A lone phenylalanine is the only aromatic residue in a site rich in leucines and alanines on the target, an antibiotic biosynthesis monooxygenase from Micrococcaceae.

Target sequence: MYLGMYSFRGDPAELLAGHDRLLALLPAGQLELHLCVQTEDGIAVLDTCPNREVFDRFSGGREFQELVAAAGLPRPEIARLGEIKTYVLPPGVTA

The starting design is a helical minibinder of 82 residues: QLVGYFIMMIVLDAFVRLHKAGDDAELAERILRDAREEVEELLREVPDEAERRRLRRGFNAAHEALQEFAEERREEAEAAQQ

All structures and effects on binding here are computed with a model rather than measured. Each variant is made from the best design so far, the parent sequence, and its replacements carry forward only if it ranks higher.

## Histidine 63

What does H63Y do in the binder's third helix, where the histidine has no lasting contact with the target? The variant ranks far lower, and the model cannot place it reliably. The contacts do not explain this loss.

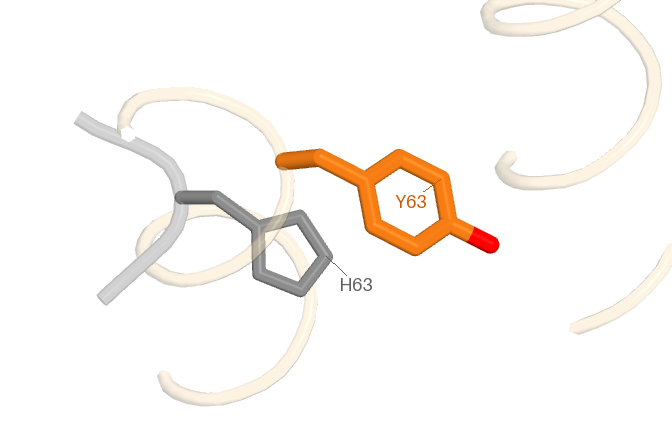
H63Y, with the old side chain gray and the new one orange; target residues, blue elsewhere, are too distant to be drawn. Throughout, dashed lines are the polar contacts of just the one model drawn; the discussion ignores those that don't recur across predictions.

## A hydroxyl at 15

In the binder's first helix, F15 nestles among target R21, L22, L25, L67, A70 and A71, so how does F15Y fare? It is predicted to diminish binding. No dependable pose emerges, and a hydroxyl may offer little in such a greasy pocket.

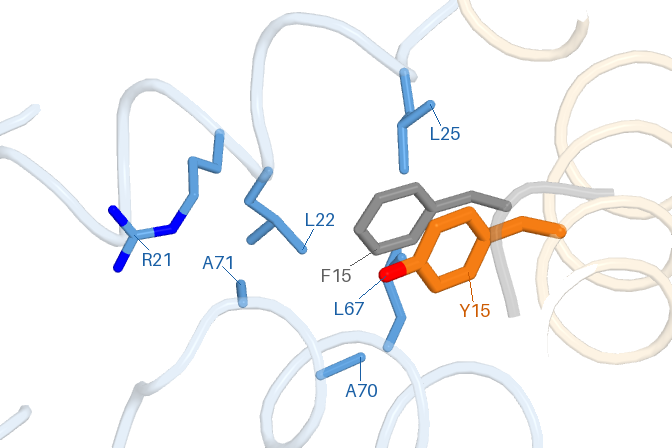
F15Y among target R21, L22, L25, L67, A70 and A71.

## An isomer at 66

Binder L66 rests against target L25; does it matter if L66I moves the side chain's branch point? The replacement is predicted to destabilize the complex severely, leaving its geometry uncertain. Branching next to the backbone may suit either the helix or the contact poorly.

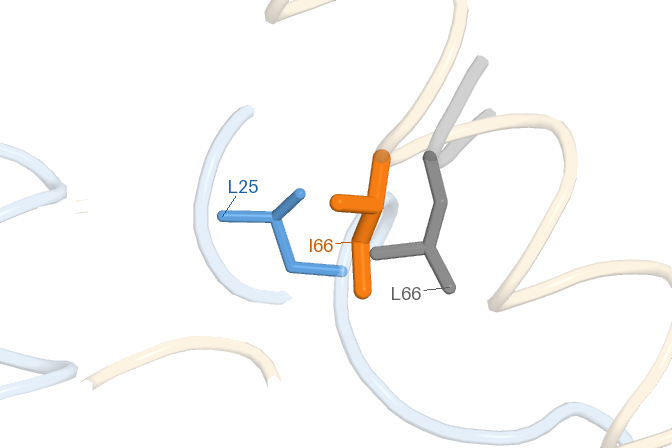
L66I beside target L25.

## A ring at 11

Target L25 also meets binder V11, so what follows from V11Y? The ranking falls steeply, with no clear binding mode. The ring is probably too bulky for the space that valine fills.

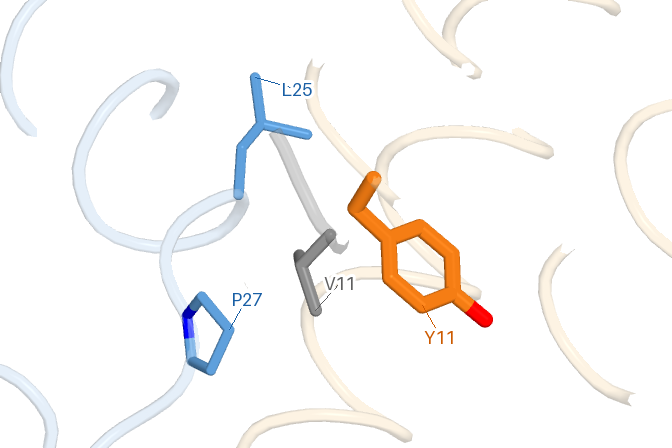
V11Y near target L25 and P27.

## The second helix

What about E26A, at a binder glutamate that makes no regular contact with the target? The ranking is essentially unchanged, and the parent sequence stays. Alanine also remains outside the interface, which likely explains the indifference.

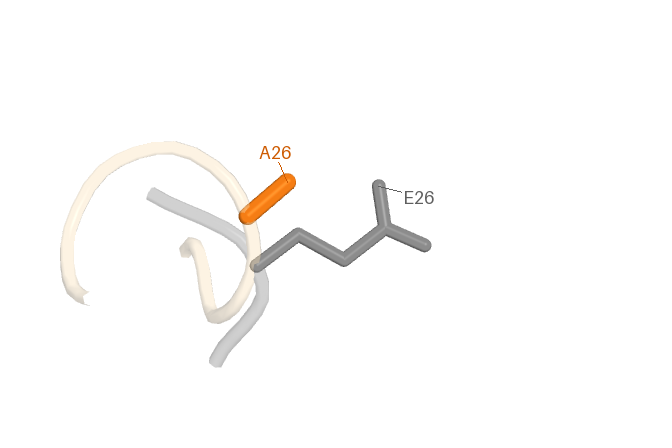
E26A, with no target residue near enough to draw.

## Serine at 15

How does F15S affect the target pocket around L22, L25 and L67, where the binder's ring sits? Predicted binding is greatly diminished, and the pose is unresolved. A small polar side chain presumably leaves those leucines uncovered.

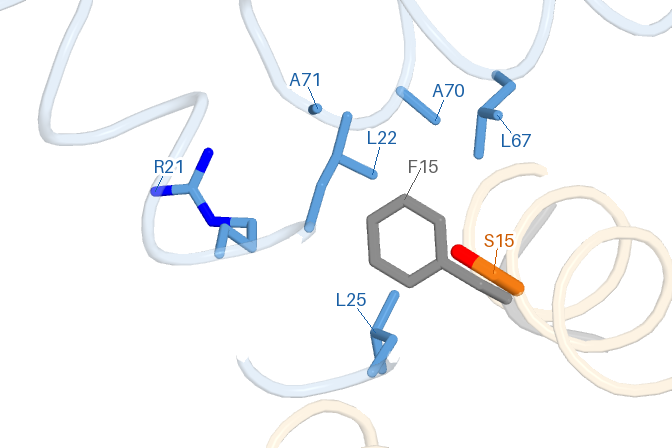
F15S laid onto the parent pose, near target L22, L25 and L67.

## Histidine 19

Binder H19 leans on target A70; what happens with H19G? This variant ranks far below the parent sequence and has no convincing placement. Glycine removes the contacting side chain and may also loosen the helix.

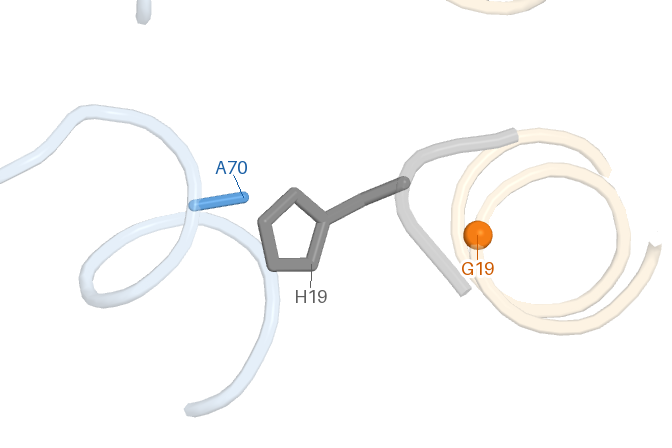
H19G next to target A70.

## Redistributing bulk

Binder M9 touches target F58, F15 fills the leucine pocket, G58 grazes target P27 and A28, and A65 meets target A24. What comes of M9V+F15L+G58W+A65V? Strong destabilization is predicted, without a trustworthy structure. Lost packing or crowding by tryptophan could be responsible, but no single replacement can be blamed.

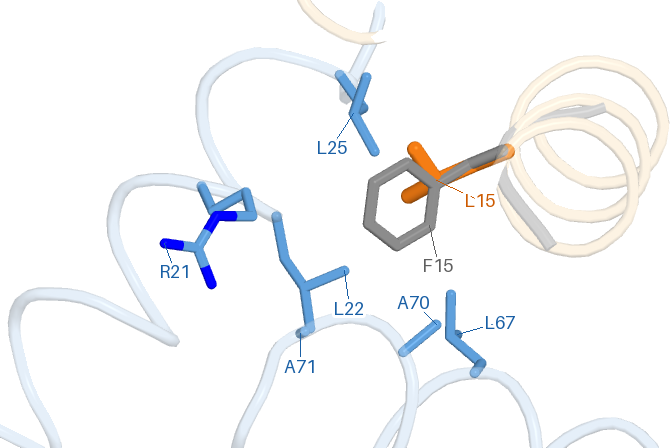
F15L overlaid on the parent pose, among target L22, L25 and L67.

## Positions 54 and 66

What does R54H+L66D do, given that binder R54 hydrogen-bonds to the backbone of target G29 and binder L66 covers target L25? The pair ranks much lower, and its contacts cannot be assigned. A carboxylate against leucine is plausibly costly, though the two effects are not separated.

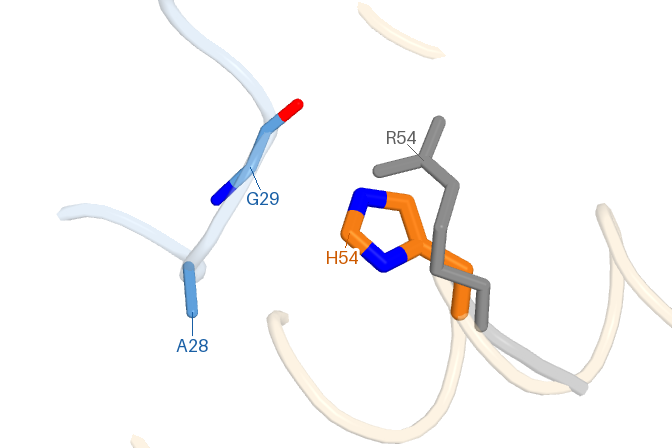
R54H superimposed on the parent pose, beside target A28 and G29.

## Positions 8 and 65

Binder M8 lies against target L26, P27 and L31, and binder A65 against target A24. Where does M8R+A65V rank? It ranks higher and becomes the parent sequence.

R8 keeps the contact with target L26 and forms a salt bridge to target D47. V65 reaches both A24 and L25 on the target, while binder L12 now meets target L26 as well. Arginine seems to suit a spot where its long stem can lie on nonpolar surface while its charge reaches an acid. Valine's extra packing may also help, so the credit belongs to the pair.

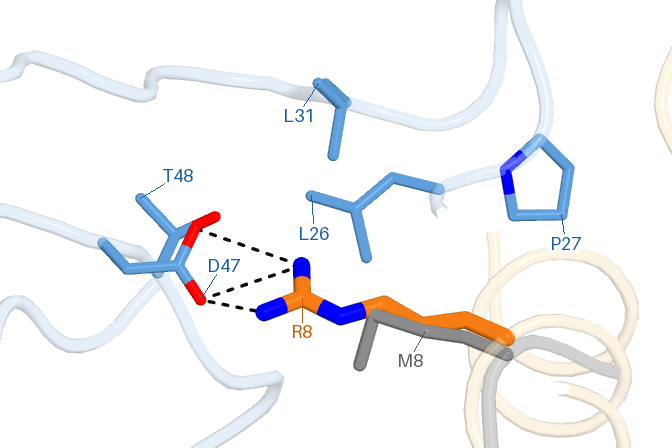
M8R with target L26, P27, L31, D47 and T48.

## Around the rim

Binder Y5 contacts target C49, P50 and V54, while K20 pairs with target E66, R54 bonds to target G29, and L55 touches target Q30. How does Y5L+K20G+R54Q+L55H compare? It is predicted to diminish binding sharply, and no credible pose results. Giving up a ring and a salt bridge together is one possible cause.

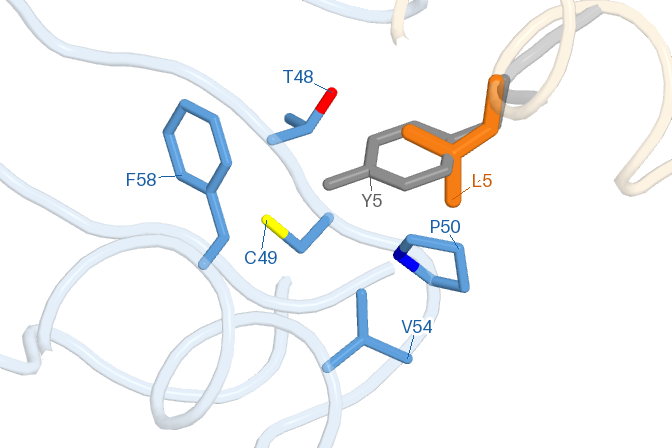
Y5L placed on the parent pose, near target C49, P50, V54 and F58.

## Acids at 15 and 54

Binder F15 occupies its pocket and R54 bonds to target G29, while F59 skims target P27 and A62 skims target L25 and P27. What is the effect of F15D+R54E+F59M+A62L? The variant drops far down the ranking, with its arrangement in doubt. Burying aspartate among leucines is a likely penalty, although this combination cannot isolate it.

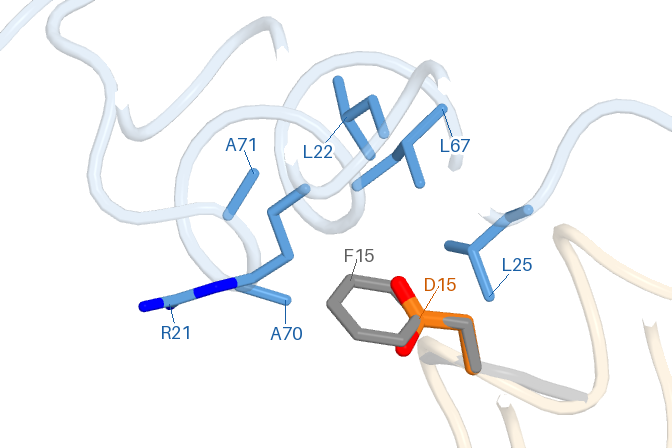
F15D mapped onto the parent pose, facing target L22, L25 and L67.

## Tryptophan at 5

With binder Y5 resting on target C49, P50 and V54, what does Y5W change? It is predicted to stabilize the complex, and it joins the parent sequence. W5 keeps those partners and adds target F58, the site's phenylalanine. The broader indole ring probably spans this nonpolar patch more fully than tyrosine can.

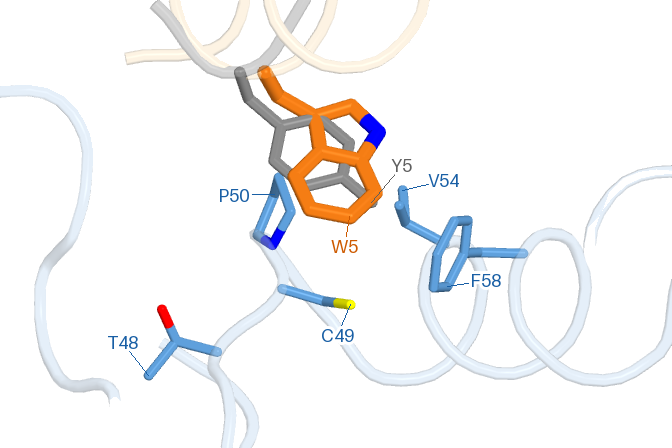
Y5W against target T48, C49, P50, V54 and F58.

## Tyrosine at 15 again

Binder F15 still has its original neighbours, so how does F15Y behave in the present parent sequence? It ranks about level and is not kept. Y15 loses target R21, retains the other contacts and hydrogen-bonds to the backbone of target A70. That bond may just offset the cost of burying a hydroxyl, a balance that apparently depends on the rest of the binder.

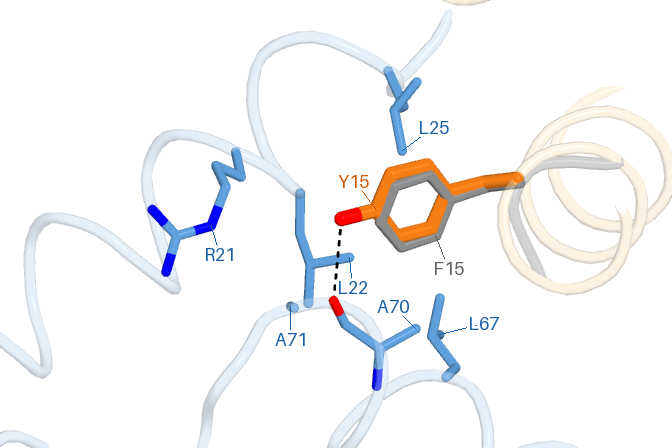
F15Y surrounded by target R21, L22, L25, L67, A70 and A71.

## Glutamate 51

Binder E51 only brushes target Q30; what does E51I bring? Predicted binding hardly moves, so glutamate stays. Isoleucine finds no consistent partner, suggesting that nonpolar surface adds little without something to rest against.

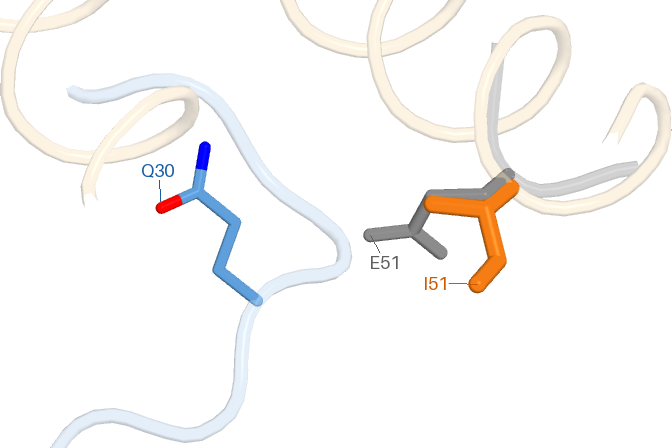
E51I near target Q30.

## Moving polar groups

Binder L2 touches target P50, and L12 touches target L25, L26, F58 and L67. Binder R54 bonds to target G29, and A62 lightly meets target A24 and L25. What results from L2M+L12Q+R54A+A62S? The combination is predicted to boost binding and is carried forward whole.

M2 stays on target P50, Q12 retains only target L67, and A54 leaves the interface. Binder V65 loses target L25, but S62 hydrogen-bonds to that leucine's backbone. A short hydroxyl side chain may anchor the third helix well enough to outweigh the lost contacts, though none of these replacements is tested alone.

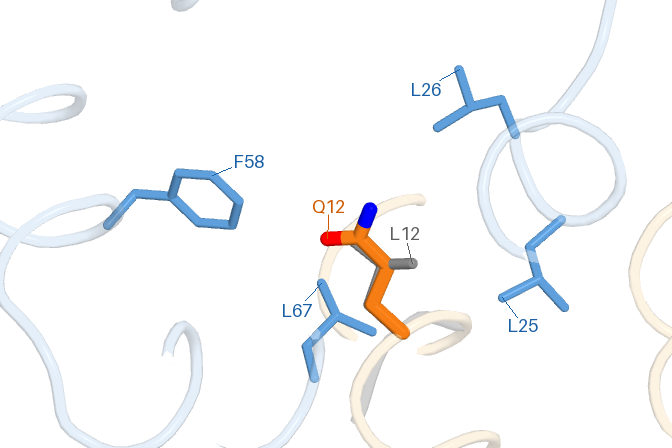
L12Q among target L25, L26, F58 and L67.

## Around the leucine patch

Binder Q12 meets target L67, F15 fills the pocket, H63 has no regular partner, and V65 touches target A24. How does Q12L+F15M+H63E+V65G turn out? It ranks far lower. L12 reaches target L26, F58 and L67, and M15 keeps the pocket contacts except target A71. E63 stays clear of the target, while G65 merely grazes target L25. Losing the ring and putting glycine in a helix may outweigh the regained packing.

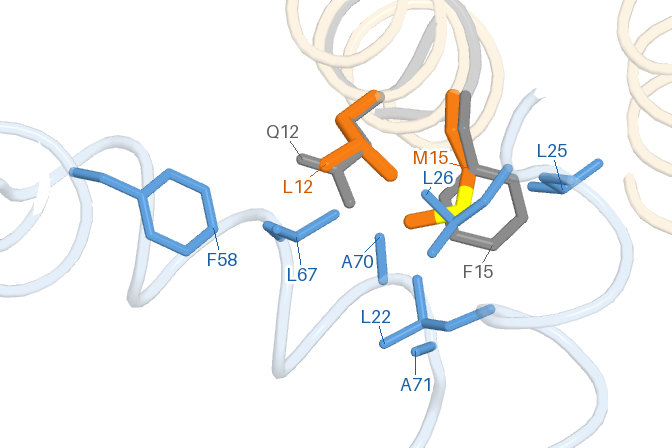
F15M and Q12L with target L22, L25, L26, F58, L67, A70 and A71.

## What the target wants

The best design carries L2M+Y5W+M8R+L12Q+R54A+A62S+A65V and ranks far higher than the start, with a confidently predicted interface.

Its sequence is: QMVGWFIRMIVQDAFVRLHKAGDDAELAERILRDAREEVEELLREVPDEAERRALRRGFNASHEVLQEFAEERREEAEAAQQ

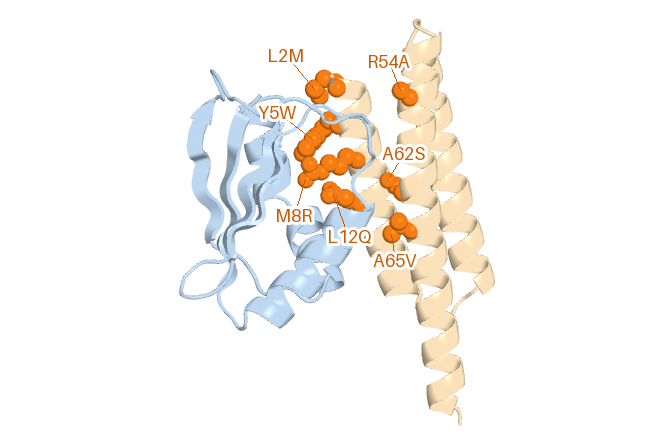
The final complex, with the target pale blue, the binder pale orange and the side chains that differ from the start as orange spheres.

The predictions favor two aromatic anchors on the binder's first helix: W5 over target C49, P50, V54 and F58, and F15 in the pocket of target L22, L25, L67, A70 and A71. Between them, binder M9 adds nonpolar contact with target F58, and beyond them H19 covers target A70. Positive side chains meet the bordering acids, with binder R8 reaching target E32 and D47 in the best design and K20 pairing with target E66.

Around target L25, the favored arrangement is a close fit of binder V11 and L66, with S62 bonding to the target backbone and V65 on neighbouring target A24. Support for R8, S62 and V65 comes only from combinations, as does the tolerance for Q12 and A54.

The predictions argue against a small polar residue at binder position 15, a bulky ring at 11, glycine at 19, isoleucine at 66 and, for reasons the contacts do not reveal, tyrosine at 63.